Minibinder design against precorrin-2 dehydrogenase

Target, precorrin-2 dehydrogenase from Gammaproteobacteria: MMPLILTVPPRVLVIGAGKAGLIKVRSALRYQQDVTLMSTEFSAACQGETCRQIQADFYKMTAGEMSAWGLIYLTIPWPSSLTEQAFIELLAKELMAMDKLVCVSCQPSLGNVVNPCSRRVDDYTLTLSGADMRPKNTIVLTERLARQLALMLKDNVKHEKIPTL

Starting minibinder: MTENSKYYEESLGRLGVNADDFDPDMRLILRDRETGKIYTLSSAPTENNPNELSLYLFDEEGNYIPFKERRALLKSGKFELVQIKQ

Co-folded model of the target and the binder:
Amino acid sequence: MMPLILTVPPRVLVIGAGKAGLIKVRSALRYQQDVTLMSTEFSAACQGETCRQIQADFYKMTAGEMSAWGLIYLTIPWPSSLTEQAFIELLAKELMAMDKLVCVSCQPSLGNVVNPCSRRVDDYTLTLSGADMRPKNTIVLTERLARQLALMLKDNVKHEKIPTL
Amino acid sequence: MTENSKYYEESLGRLGVNADDFDPDMRLILRDRETGKIYTLSSAPTENNPNELSLYLFDEEGNYIPFKERRALLKSGKFELVQIKQ
């Protein structure tokens, strides 16, 4: 994937109300996005979120019914049913053909966007991504790098505003 | 409930944190009650299940603490919660 900084379309759909879904909801809300959470069932943890909630069966929806959202997170567990797997594969392709940003949490290769491991350090956002990054390795490296960046920024206070030319 | 999920919820519960309110964008800043040294506790989804989170502990110098040691430390009652950062 080519690294980009993108102003994401403001309407975000999160499908699945498990822990993975709530992580995406909370992250998008922190960035002041218009978030809709869709699921067949909602836990007590979901009841406290300030996003719009829709009770629906994802497997009965079409790509056209999702046209209002520019970023779609599929956070449901990877199904054991081959019919449901094929549904997810086809729907992701259809949404991306409609120029949507699609993240499939269990099968990232089916989508066109991922959220990297990131840490905020002062006014910077440090992100780490790679082809062979396990979540354990990524968080360990990112925490170490974020600490080093914080230290470097403290030193830069002593050298601020180096003139150009 | 998996053994990892039970470990996650109980470890956070000992720190006074509801597991449903903790996510990978957050950090717990912990103090060792005896030494005063600062630790950082983070979470991330597991490799095999995006609905399951693991806990990661870092010492005052930012060094990763291996699972056996961090499990023992989190069970020990050594830590007090100082701050929740986002």

All structures and binding outcomes here are computer predictions, not measurements.

Mutant 1. G62A adds a methyl group to a binder loop, where the glycine only grazes target R144 and R147. The replacement is computed to be favorable, and this mutant becomes the reference. A62 rests against both arginines, while binder E61 gains contact with target R147 and binder Q86 with target R30. The methyl probably fills a small gap beside the arginines and may also stiffen the loop.

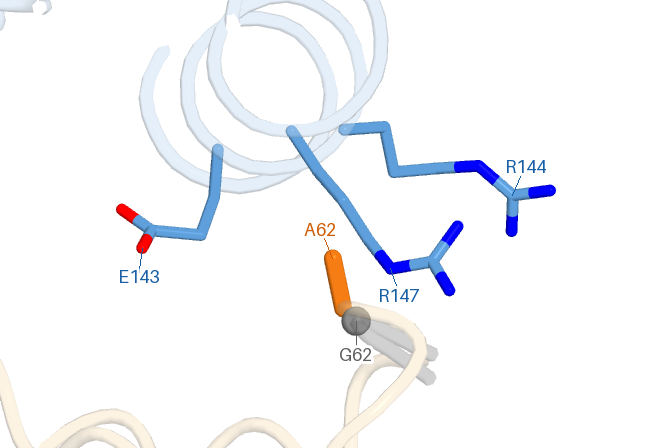
G62A beside target E143, R144 and R147, with the old side chain gray, the new one orange and target residues blue. Dashes in these pictures mark polar contacts in a single prediction; the discussion ignores those that don't recur across predictions.

Mutant 2. A62Q puts a longer, polar side chain where alanine meets target R144 and R147. The modelled interface deteriorates. Glutamine reaches the same arginines, but binder E61 no longer lies against target R147, suggesting that the extra length displaces the loop.

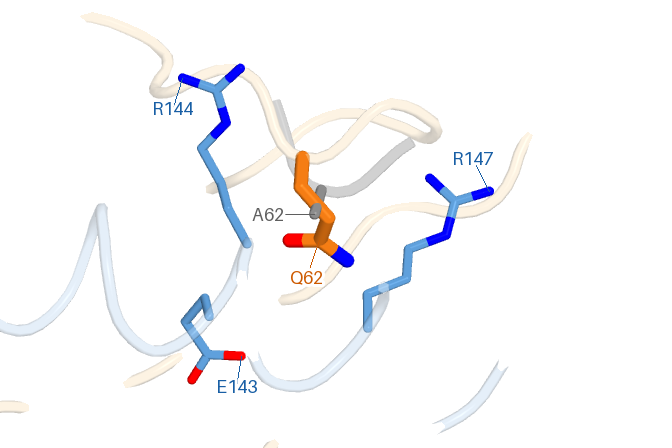
A62Q with target E143, R144 and R147.

Mutant 3. R27W, N51I and F58K come together. Binder R27 lies against target R119 and forms a salt bridge with target E143, binder N51 skims target K19, A20, T75 and P77, and binder F58 covers target V140 and E143. The combination is computed to be strongly unfavorable, with no reliable placement of the binder. Losing a salt bridge and an aromatic contact at once could explain this.

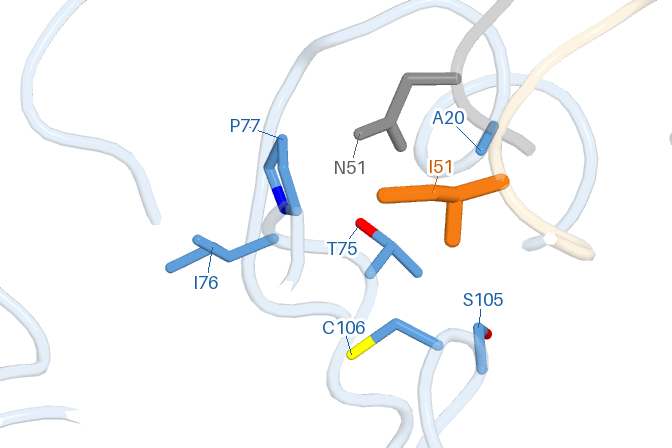
N51I among target A20, T75, I76, P77, S105 and C106.

Mutant 4. N51F enlarges the loop residue near target A20 and P77, and E60G strips the side chain from a residue whose backbone hydrogen-bonds to target R147. The pair is predicted to destabilize the complex severely, and the binding mode becomes uncertain. Glycine could still make the backbone bond, so added flexibility or crowding by the phenyl ring are plausible causes.

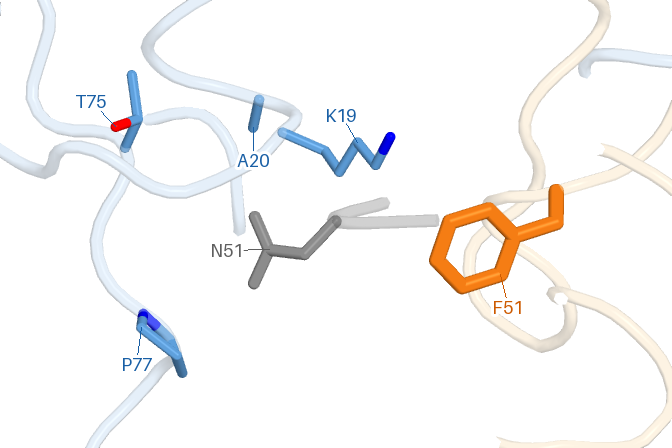
N51F laid onto the reference pose, near target K19, A20, T75 and P77.

Mutant 5. Y56Q, F58M and A62R alter the residues facing one target helix, where binder Y56 touches target K136 and I139, F58 touches target V140 and E143, and A62 touches target R144 and R147. The modelled interface deteriorates sharply, leaving no dependable contacts to read. Two aromatic rings are gone and a positive charge is introduced near arginines, and either change could be costly.

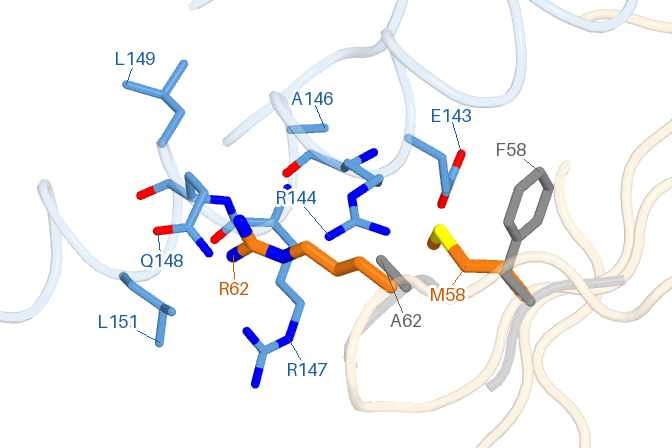
A62R and F58M laid onto the reference pose, with target residues including E143, R144 and R147.

Mutant 6. Y56E and F58W replace the strand residues lying on target K136, I139, V140 and E143. The result is computed to be highly unfavorable. E56 makes no lasting target contact, and W58 meets target I139 and E143 but not V140. The packing gained by binder E61 and Q86 in mutant 1 also disappears. Glutamate probably cannot supply the tyrosine's flat surface, though the larger ring at 58 may share the blame.

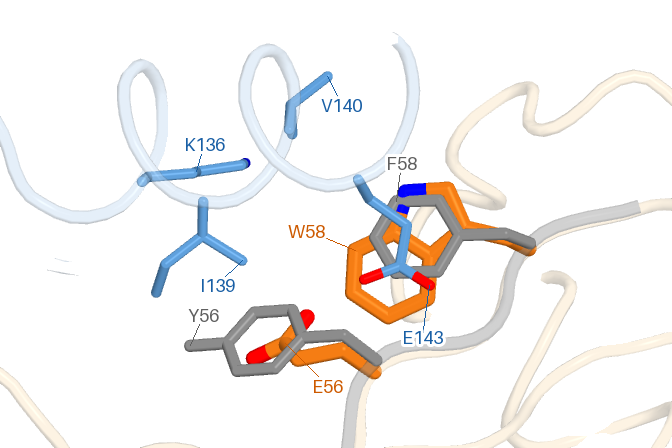
F58W and Y56E with target K136, I139, V140 and E143.

Mutant 7. N51I, L53F and F58E change a light contact near target A20, a leucine on target I23 and the ring on target V140 and E143. Together they are predicted to destabilize the complex. Contacts nevertheless spread: I51 reaches target A20, P77, S105 and C106, F53 adds target A20, and binder Y8, A19 and F22 engage target K19. E58 hydrogen-bonds to the backbone of target V140 but sits close to target E143, and that repulsion may outweigh the gains.

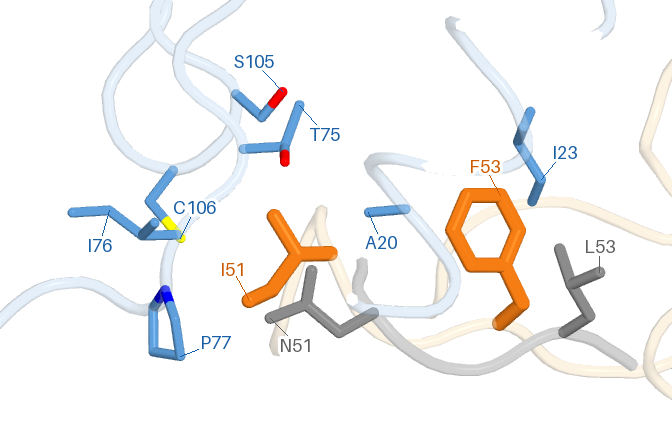
N51I and L53F with target residues including A20, I23, P77 and C106.

Mutant 8. A62M places a long hydrophobic side chain at the contact with target R144 and R147. It is computed to be unfavorable. Methionine lies on target E143 and R147, and although binder A44 and N51 gain contacts, binder E61 loses its packing against target R147. Glutamine causes the same loss, which points to size more than polarity.

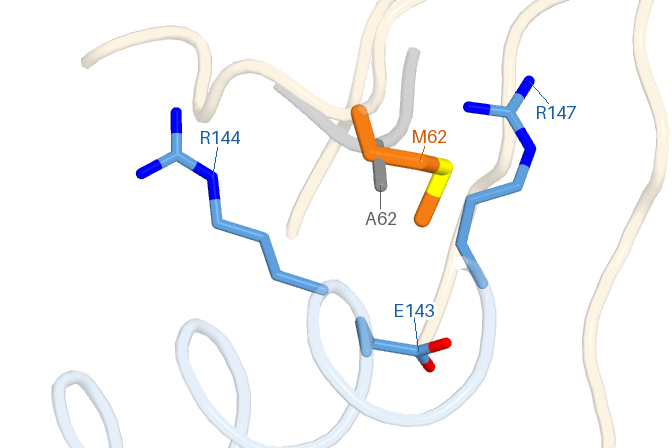
A62M beside target E143, R144 and R147.

Mutant 9. D20E and A62S are paired. Binder D20 forms a salt bridge with target K19, touches target A45 and bonds through its backbone to target R26, while A62 sits on target R144 and R147. The modelled interface deteriorates. E20 keeps only the backbone bond, whereas S62 retains both arginines. The losses at 20 offer the more visible explanation, but a cost from the serine hydroxyl cannot be excluded.

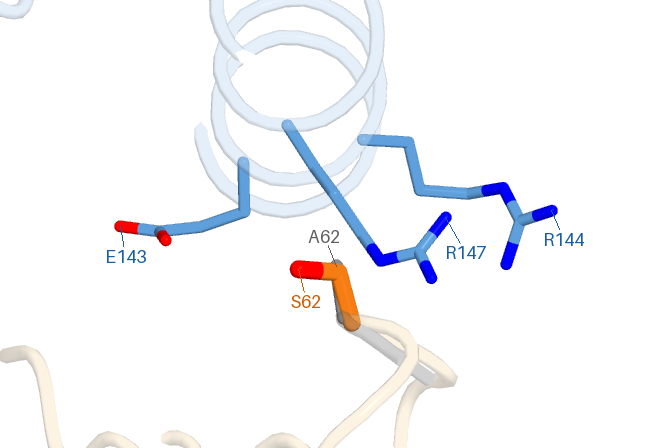
A62S with target E143, R144 and R147.

Mutant 10. M26V, E47V and F58Y affect a methionine on target R30, a salt bridge to target R134 and the ring on target V140 and E143. The set is predicted to destabilize the complex greatly, and no trustworthy arrangement emerges. A shorter side chain at 26, the missing charge at 47 and a hydroxyl at 58 could each contribute.

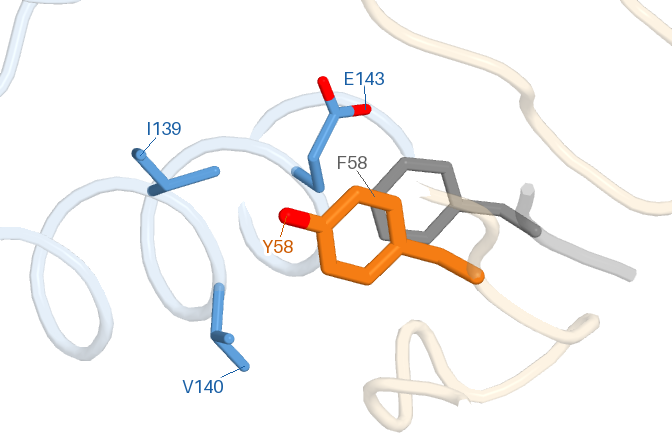
F58Y next to target I139, V140 and E143.

Mutant 11. D25E lengthens an acid that bonds to target S27 and R30, and L53F enlarges the leucine on target I23. The modelled interface is essentially unchanged in quality, so the reference stays. E25 preserves the hydrogen bond and salt bridge, F53 touches target K19 and I23, and binder Y8, A19 and F22 again engage target K19. Both sites appear to have room, but additional contacts need not raise predicted affinity.

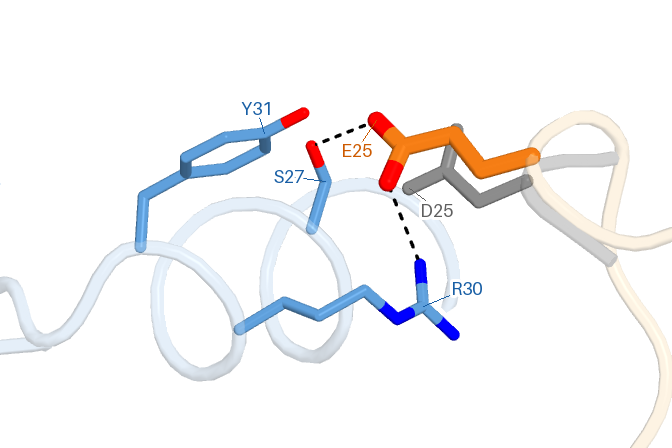
D25E with target S27, R30 and Y31.

Mutant 12. E47D shortens the acid paired with target R134, and Y64E replaces a loop tyrosine lying on target K136 and V140. The pair is predicted to stabilize the complex and joins G62A in the new reference. D47 still touches target R134 but trades the salt bridge for a hydrogen bond to the backbone of target K136. E64 stays on target V140, and binder A44 and P45 settle against target I139 and P135, respectively. Closer seating of the loop or an added acid near this basic helix may be responsible.

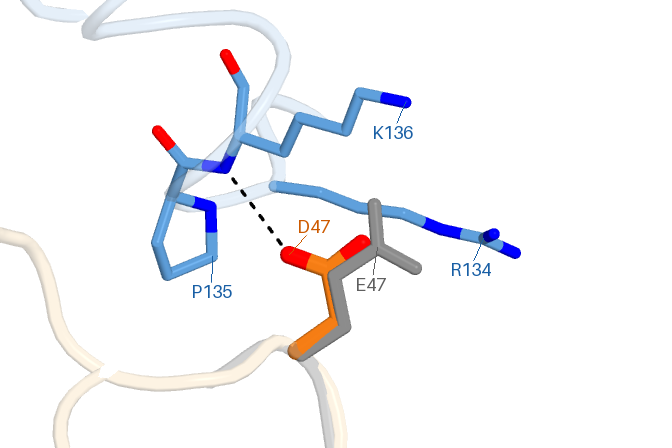
E47D beside target R134, P135 and K136.

Mutant 13. F22L changes a residue that just brushes target R26, and N51G removes a side chain now hydrogen-bonded to the backbone of target A20. The pair is computed to be neutral and is not kept. L22 and G51 touch the target only lightly, while binder R27 and Q86 gain hydrogen bonds to the backbone of target R120. The asparagine's bond seems either dispensable or compensated.

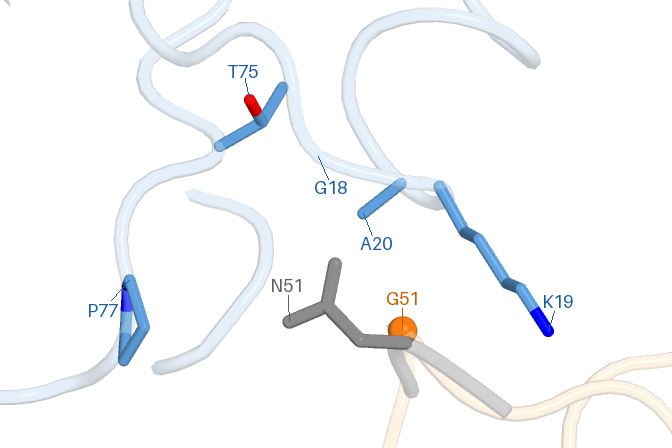
N51G near target G18, K19, A20, T75 and P77.

Mutant 14. R27T, E61Y and A62D replace the arginine against target R119, the glutamate against target R147 and the alanine against target R144 and R147. The modelled interface deteriorates drastically, and the binder's position is no longer well defined. An aspartate near arginines looks attractive, but it may fit this small site poorly, and the other replacements may do their own damage.

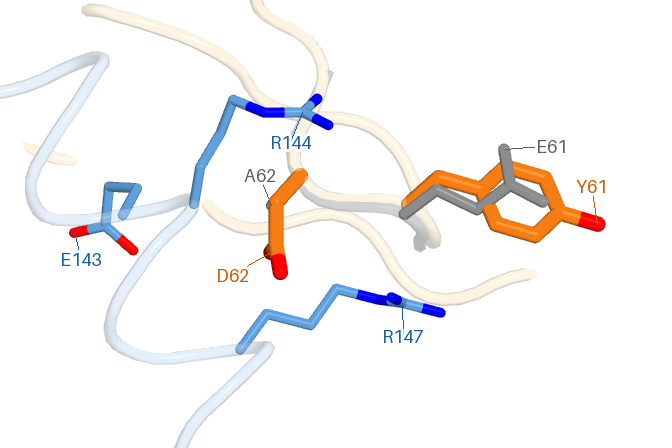
A62D and E61Y laid onto the reference pose, with target E143, R144 and R147.

Mutant 15. D47E, P50M and R70D are combined. Binder D47 contacts target R134 and the backbone of target K136, P50 scarcely reaches target A20 and C106, and R70 sits in a binder helix with no persistent target contact. The modelled interface improves, making this the reference. M50 spreads across target A20, T75, I76, P77, S105 and C106, the restored E47 touches target R134, and D70 remains unengaged. Binder E64 gains a salt bridge with target K136, binder R27 bonds to the backbone of target R120, and binder A44 meets target P135, although binder L53 leaves target I23. Flexible methionine filling a mostly nonpolar patch is the likeliest reason, but it is not tested alone.

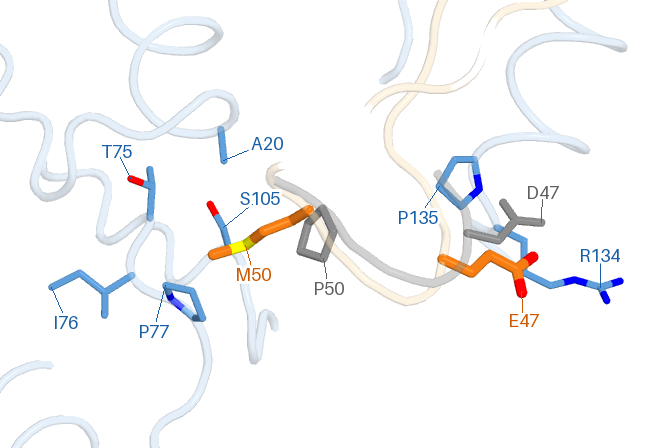
P50M and D47E with target A20, T75, I76, P77, S105, R134 and P135.

Mutant 16. V82L enlarges a binder strand residue that has no regular contact with the target. Predicted stability of the complex stays about level, and valine is retained. Leucine also finds no target partner, which probably explains the indifference.

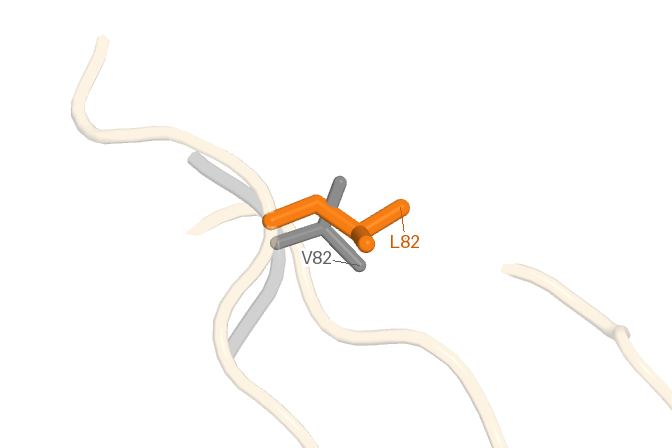
V82L, with no target residue close enough to draw.

Mutant 17. K75E reverses a charge on a binder helix, at a position outside the interface. The replacement is computed to make little difference and is not carried forward. Glutamate likewise makes no sustained contact and is presumably too distant for its charge to matter.

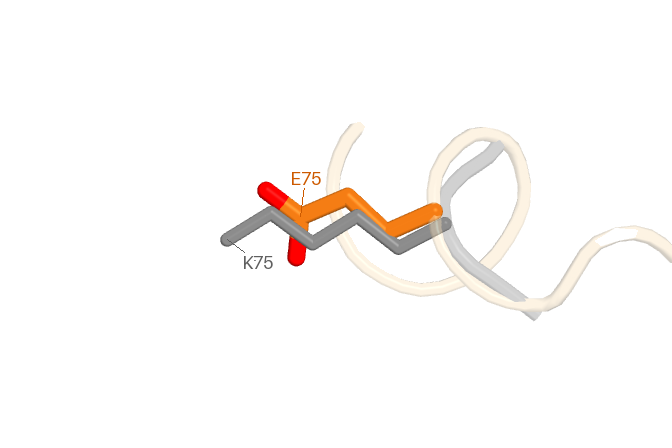
K75E, with no target residue near enough to show.

The best design overall is mutant 15, which carries G62A, Y64E, P50M and R70D, with position 47 back at its original glutamate. Its modelled interface is far better than that of the starting design.

Final sequence: MTENSKYYEESLGRLGVNADDFDPDMRLILRDRETGKIYTLSSAPTENNMNELSLYLFDEEANEIPFKEDRALLKSGKFELVQIKQ

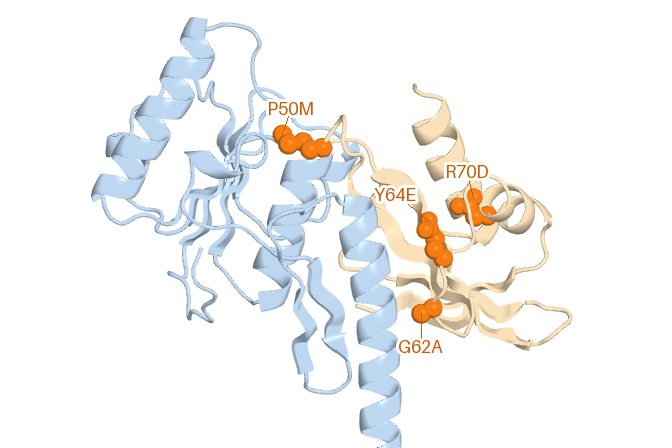
The final complex, with the target pale blue, the binder pale orange and side chains that differ from the start as orange spheres.

The predictions favor a binder that covers the target helix from P135 to R147 with closely fitted side chains. Binder Y56 and F58 supply aromatic surfaces over target K136, I139, V140 and E143, and every mutant altering them is computed to be unfavorable, though always with other replacements present. Binder position 62 does best with alanine against target R144 and R147. At binder position 50, a flexible hydrophobic residue appears to suit the patch around target A20, P77 and C106.

Around this core, the models favor acids facing basic residues: binder D23 and D25 at target R30, binder E64 at target K136, and either acid at binder 47 beside target R134. They argue against long side chains at binder 62 and, less directly, against charge at 58, lengthening binder D20 or removing binder R27. The replacements tried away from the interface, at binder 75 and 82, offer no predicted gain.